Researcher: How does this 81-residue minibinder sit on its target, a RelE/ParE family toxin from a Devosia type II toxin-antitoxin system?

Target: MRAIYTPASLRDLKSIGDFIARDNSKRAKSFVAELRTSCRSLLSDSLRCPLQERWPGIRRMPVGNYLVLYLVLYRVLDDAVQIVRVLHSARDVDDLTH

Starting design: MTELEKELMRMVFDEFKDSVRLLREKGKLPDPRVARQVIRFGESILNFLEENREDLPEMLEEFKEVFKEFLKEVEEARKAQ

Modelled complex:
Amino acid sequence: MRAIYTPASLRDLKSIGDFIARDNSKRAKSFVAELRTSCRSLLSDSLRCPLQERWPGIRRMPVGNYLVLYLVLYRVLDDAVQIVRVLHSARDVDDLTH
Amino acid sequence: MTELEKELMRMVFDEFKDSVRLLREKGKLPDPRVARQVIRFGESILNFLEENREDLPEMLEEFKEVFKEFLKEVEEARKAQ
Repeated sequence: MRAIYTPASLRDLKSIGDFIARDNSKRAKSFVAELRTSCRSLLSDSLRCPLQERWPGIRRMPVGNYLVLYLVLYRVLDDAVQIVRVLHSARDVDDLTH
Repeated sequence: MTELEKELMRMVFDEFKDSVRLLREKGKLPDPRVARQVIRFGESILNFLEENREDLPEMLEEFKEVFKEFLKEVEEARKAQ
């Protein structure tokens, strides 16, 4: 099982990086580690997160804590977990209407 | 580009290399369906790095070599079938 990223998810990572970098460097280092660990956990348990209604077959995984939460939207493929989006829940929750 | 953005892109680059390694280990390089998924992933990385070449010129050049070698491996594996 391997992780692959869509073009949209790469743009999301860039946008998140810009946002966090203005806050502080300590949070920046912890975010990369949290994201890497969370995405790798899907490689052993890819079906654990619930499906969302808007995009069939796409699941959502929370990353972070109750103060600063990101949502990883992903799809399970035959041999891969495809990371479709990485959203900041406070800014991007409107994209998840439904 | 910030240091965080560079670290996130390095994480993605490493996932691509892990994907290639796993295809190689499982003998899946000649499998057109599975190889296509990794090719499309590599194309997404390449396009992103090209769009951001002013910020990530060294990573872009490094990735070009890695992706070129991967594509060559896929072609050679298909010829050996």

Modeller: Binder helix 1 lays L4, L8, M11 and V12 across a largely nonpolar target surface that includes Y5, L13, A28 and V32, while its D14, E15 and D18 pair with target R36 or R40. Helix 2 sets F41 against target I4 and Y5, and F48 against target L10 and K14.

All structures and outcomes here are computed, with a predicted interface score rather than an experiment deciding each verdict. Each trial is compared with the template, the best design so far.

Researcher: What does M11R do in helix 1?

Modeller: It gives a large predicted loss. Methionine nestles among target Y5, L35 and R36, whereas the arginine variant cannot be placed with confidence. A charge probably suits this greasy site poorly.

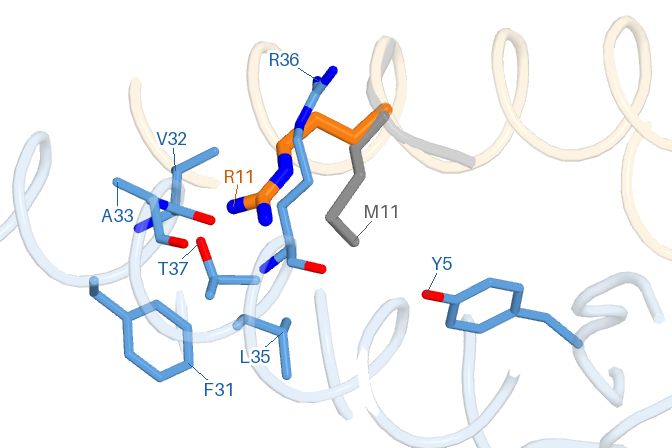
M11R laid onto the earlier pose near target Y5, L35 and R36, with the old side chain gray, the new orange and target residues blue. The close-ups each come from a single predicted structure, whose polar contacts are dashed; the text goes by what most predictions agree on, which may be fewer bonds.

Researcher: And the opposite charge, M11E?

Modeller: That is also far inferior by the score, with no reliable binding mode. Since both charges fail, the site appears to need methionine's nonpolar bulk.

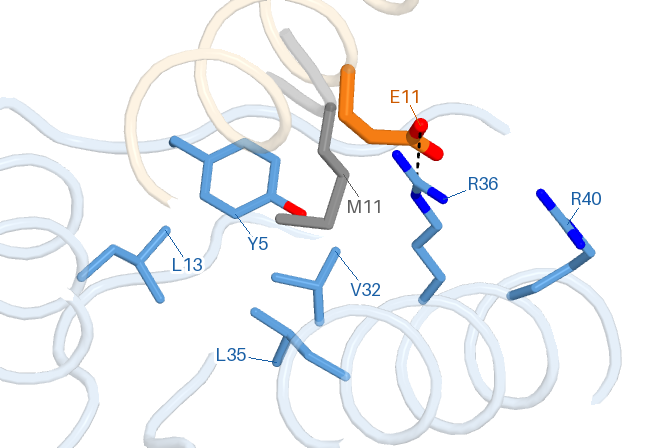
M11E with target Y5, V32, L35 and R36.

Researcher: What about N52Y in helix 2?

Modeller: A predicted gain, so Y52 enters the template. Both asparagine and tyrosine lie against target K14, and the contacts alone do not explain the difference.

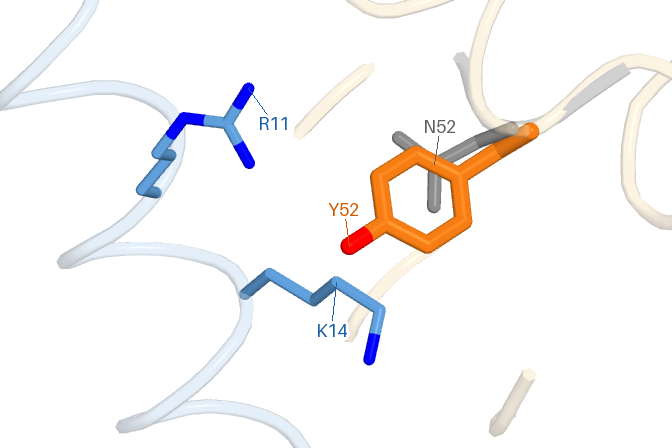
N52Y beside target R11 and K14.

Researcher: How does V12L+L23E fare in helix 1?

Modeller: It is inferior by the score and is dropped. Binder L12 still meets target Y5 and L10, but E23 only grazes target R2, where leucine had rested. Binder M1 and E5 also lose their packing against target K14. Either edit could be responsible.

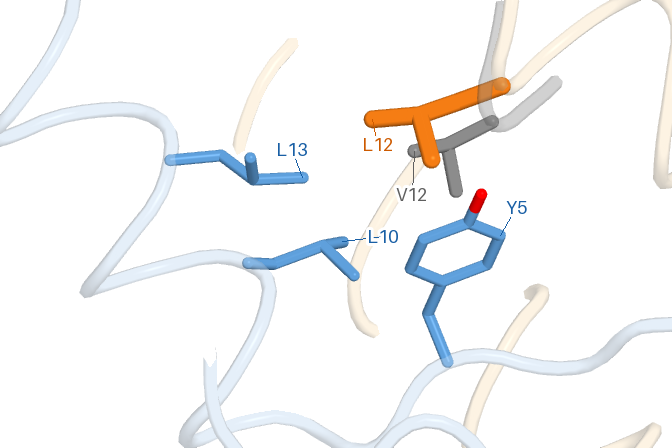
V12L among target Y5, L10 and L13.

Researcher: And E5K+D14E, on the same helix?

Modeller: The pair brings a predicted loss. Binder K5 forms a salt bridge with target D18, replacing a like-charge pairing, but puts a positive charge beside target K14. Binder E14 loses the bridge that aspartate made to target R36. The trial cannot separate these effects.

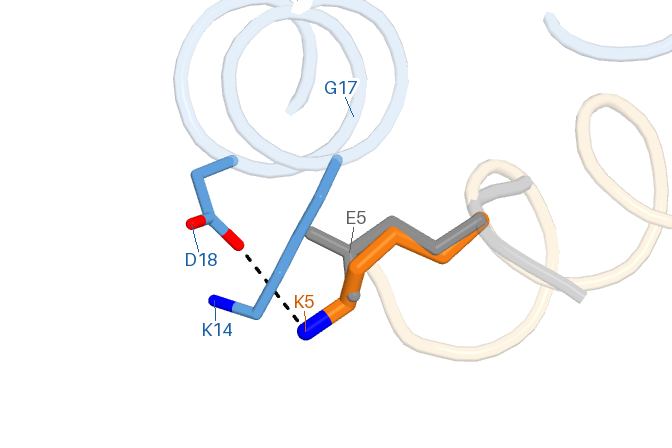
E5K near target K14, G17 and D18.

Researcher: What happens with L22D, further along helix 1?

Modeller: A large predicted gain makes this the new template. Leucine simply leans on target R2; aspartate keeps that contact and adds a salt bridge. Binder K26 also gains a bridge to target D79. These pairings plausibly outweigh the repulsion between binder D22 and target D79.

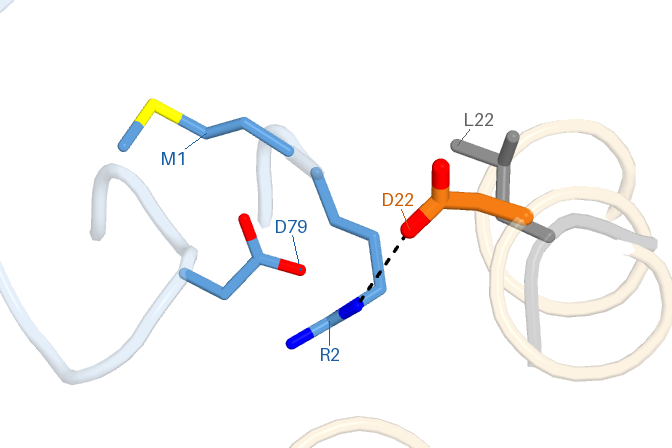
L22D with target M1, R2 and D79.

Researcher: What about L4V+V34A, trimming a side chain on each helix?

Modeller: It is superior by the score, and both edits carry forward. Binder V4 keeps target G17 and A28 but no longer reaches I20 or A21. Position 34 hardly meets target R2 with either residue. The contacts do not explain the gain, and neither edit can be credited alone.

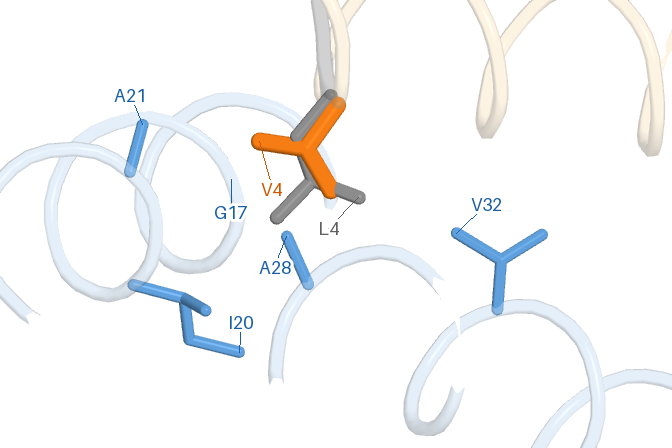
L4V near target G17, I20, A21 and A28.

Researcher: And V38Y+Y52H in helix 2?

Modeller: The predicted loss is large. Where valine only brushed target R2, Y38 reaches target I4 and hydrogen-bonds to the backbone of target D79. Binder H52 stays against target K14. However, binder E15 and D18 trade their bridges to target R40 for bridges to R2. The bulky tyrosine may shift the binder, though neither edit is isolated.

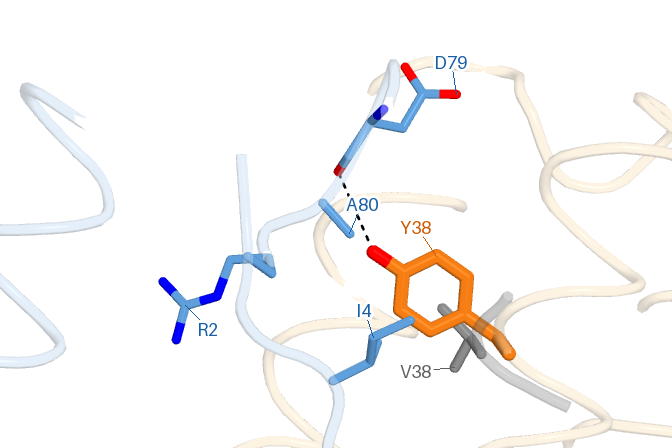
V38Y with target R2, I4, D79 and A80.

Researcher: Does E15D change anything in helix 1?

Modeller: The score is about level, so the template keeps E15. Aspartate preserves the contact with target Y5 and the bridge to R40, and adds a hydrogen bond to Y5. Either acid seems able to reach.

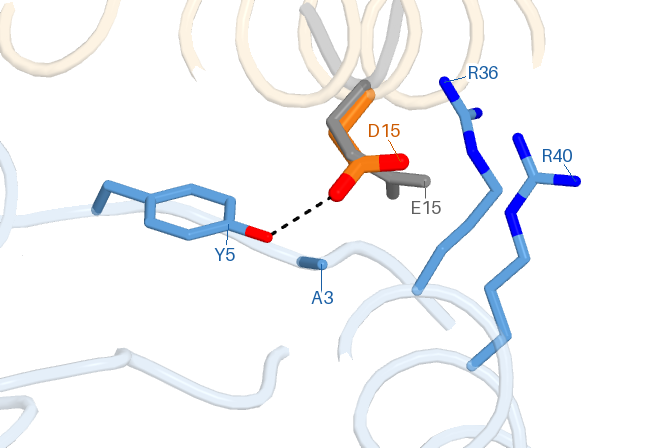
E15D near target Y5, R36 and R40.

Researcher: What about A34P in helix 2?

Modeller: It makes no appreciable difference, and A34 stays. Proline, like alanine, only skims target R2. Elsewhere, binder K28 gains a bridge to target D79, while binder Q37 loses its hydrogen bond to the backbone of target D78.

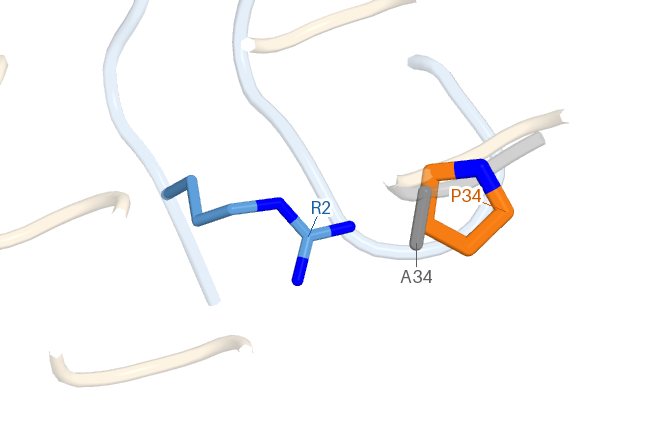
A34P beside target R2.

Researcher: How does L8E do in helix 1?

Modeller: It is far inferior by the score. Leucine fits among target L13, F31 and V32; with glutamate, no dependable complex emerges. Burying a carboxylate among those hydrophobic side chains is probably too costly.

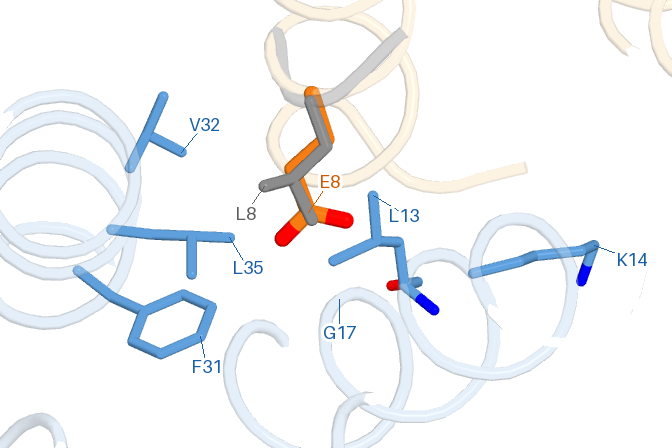
L8E laid onto the earlier pose near target L13, F31 and V32.

Researcher: And R33E+Y52N in helix 2?

Modeller: Essentially a tie, leaving the template unchanged. Position 33 has no consistent target contact either way, and N52 meets target K14 as tyrosine does. Tyrosine's earlier advantage may therefore depend on context, or R33E may offset its removal.

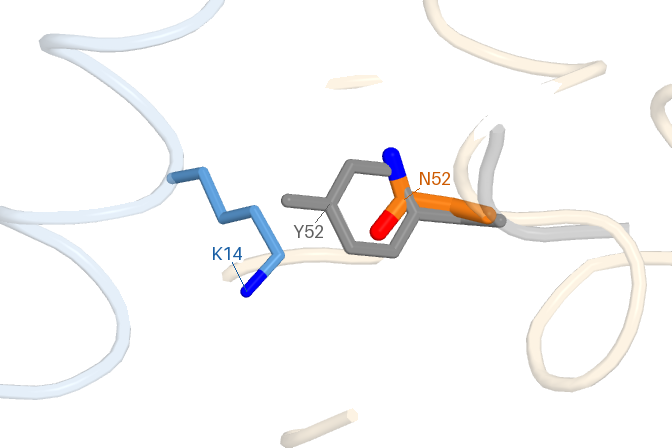
Y52N beside target K14.

Researcher: What does S44D do, midway along that helix?

Modeller: The outcome is neutral, and S44 remains. Both side chains rest against target P7, so this spot appears to tolerate a charge without profiting from it.

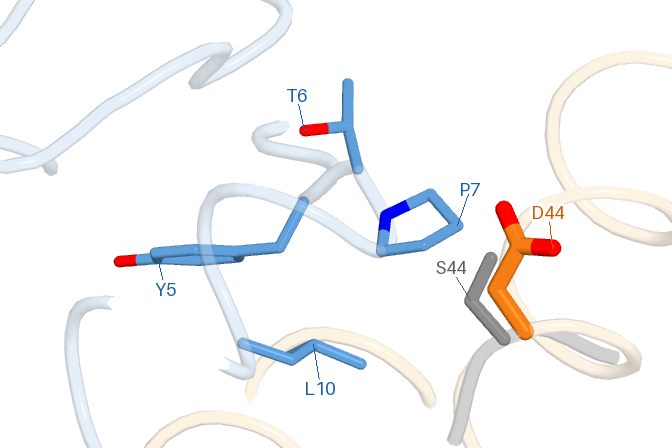
S44D near target T6, P7 and L10.

Researcher: What of Q37P+F48H, also in helix 2?

Modeller: Together they give a predicted loss. Proline gives up glutamine's hydrogen bonds to target R2 and the D78 backbone, and scarcely reaches target I4. Histidine keeps phenylalanine's contacts with target L10 and K14 but is more polar. Lost bonds, helix strain from proline or poorer hydrophobic packing could each contribute.

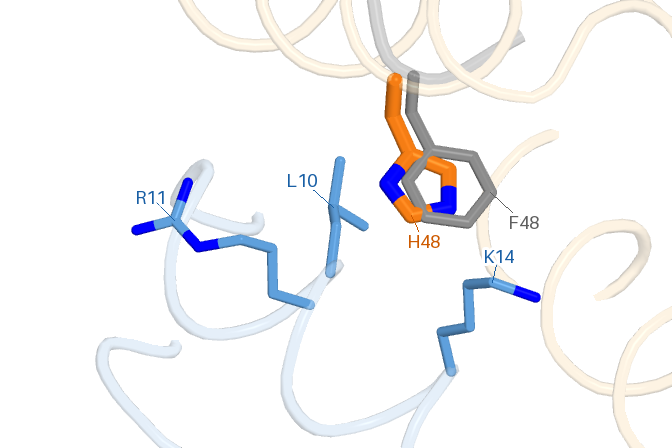
F48H with target L10, R11 and K14.

Researcher: And A34G?

Modeller: It scores much like the template and is not adopted. Glycine is as marginal to target R2 as alanine, suggesting that this position contributes little directly.

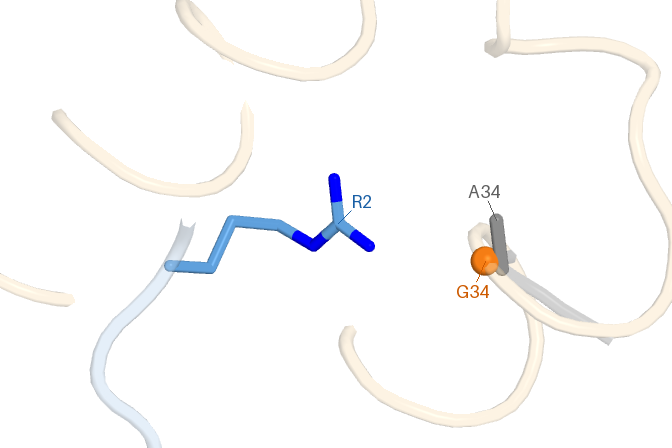
A34G beside target R2.

Researcher: What does Y52F do?

Modeller: The score hardly moves, and Y52 stays. Either ring lies against target K14, so the hydroxyl appears dispensable.

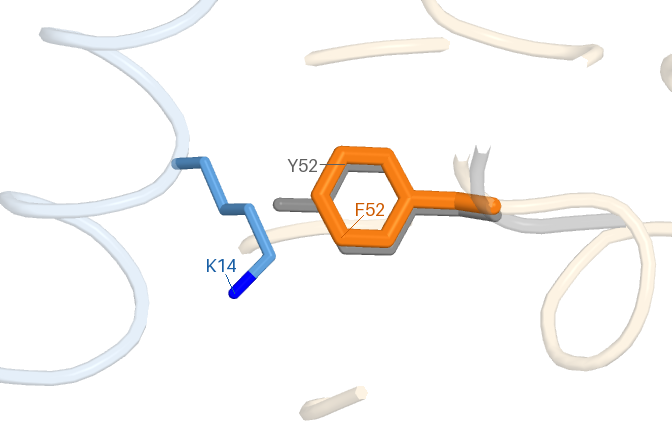
Y52F beside target K14.

Researcher: How about E15R in helix 1?

Modeller: A large predicted loss follows. Glutamate touches target Y5 and bridges to R40, but the arginine variant has no trustworthy placement. Repulsion from target R40 is a likely cause.

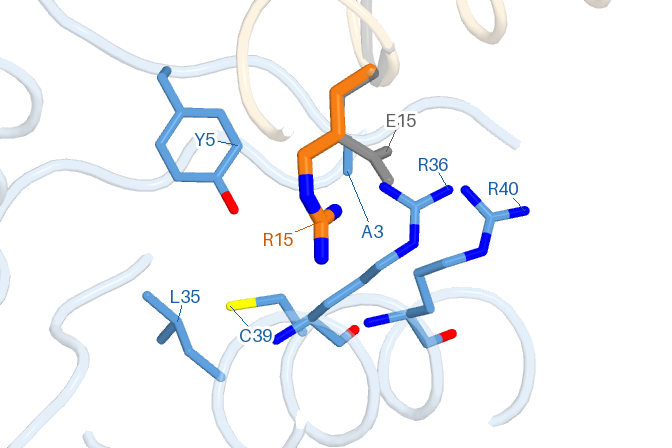
E15R laid onto the earlier pose near target Y5, R36 and R40.

Researcher: And Q37E in helix 2?

Modeller: It comes out about even, so Q37 is retained. A salt bridge to target R2 replaces hydrogen bonds to that arginine and the target's D78 backbone, apparently a fair exchange.

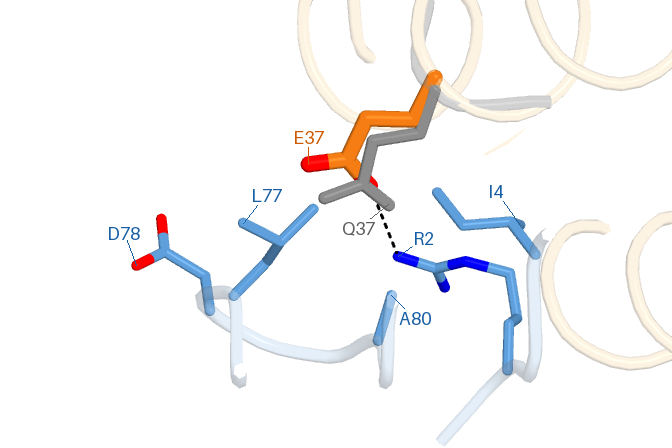
Q37E with target R2, I4 and D78.

Researcher: What happens with E15K?

Modeller: By the score it is far inferior. Lysine still touches target Y5, but the bridge to target R40 disappears, as does the one from binder D18. With aspartate tolerated and both bases heavily penalized, negative charge seems to be what matters here.

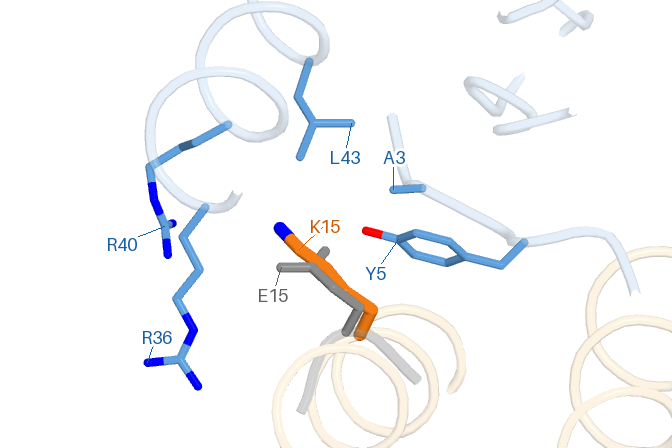
E15K near target Y5, R36 and R40.

Researcher: Which design is best overall?

Modeller: The template carrying L4V+L22D+V34A+N52Y. It is far superior to the start by the score, and its interface is predicted with confidence.

Final design: MTEVEKELMRMVFDEFKDSVRDLREKGKLPDPRAARQVIRFGESILNFLEEYREDLPEMLEEFKEVFKEFLKEVEEARKAQ

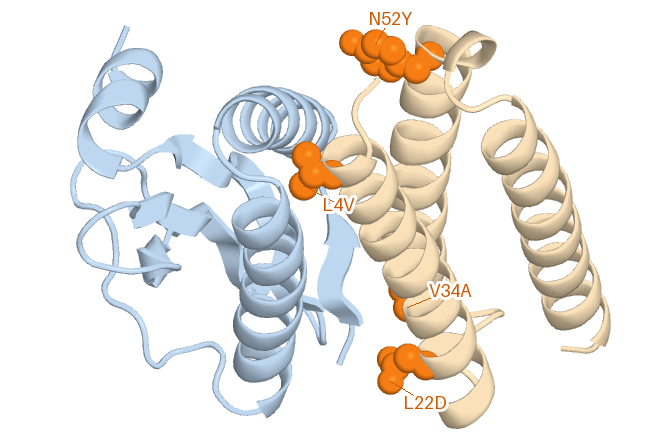
The whole final complex, with the target pale blue, the binder pale orange and side chains that differ from the start as orange spheres.

Researcher: What does this target want from a binder?

Modeller: The predictions favor a hydrophobic patch on helix 1, followed by acids facing the target's arginines. Binder L8 and M11 supply nonpolar side chains for the surface around target L13, F31, V32 and L35. Position 15 needs glutamate or aspartate for target R40, and aspartate at 22, facing target R2, gives the clearest predicted gain.

On helix 2, glutamine or glutamate at 37 serves target R2. An aromatic ring at 52 suits target K14, though its advantage is uncertain. Binder F41 and F48 make nonpolar contacts, but neither is tested alone, and V4 and A34 are supported only as a pair. Positions 34 and 44 show some tolerance.

The predictions argue against charge at 8 or 11, positive charge at 15, and new contacts that come at the expense of the salt bridges to target R40.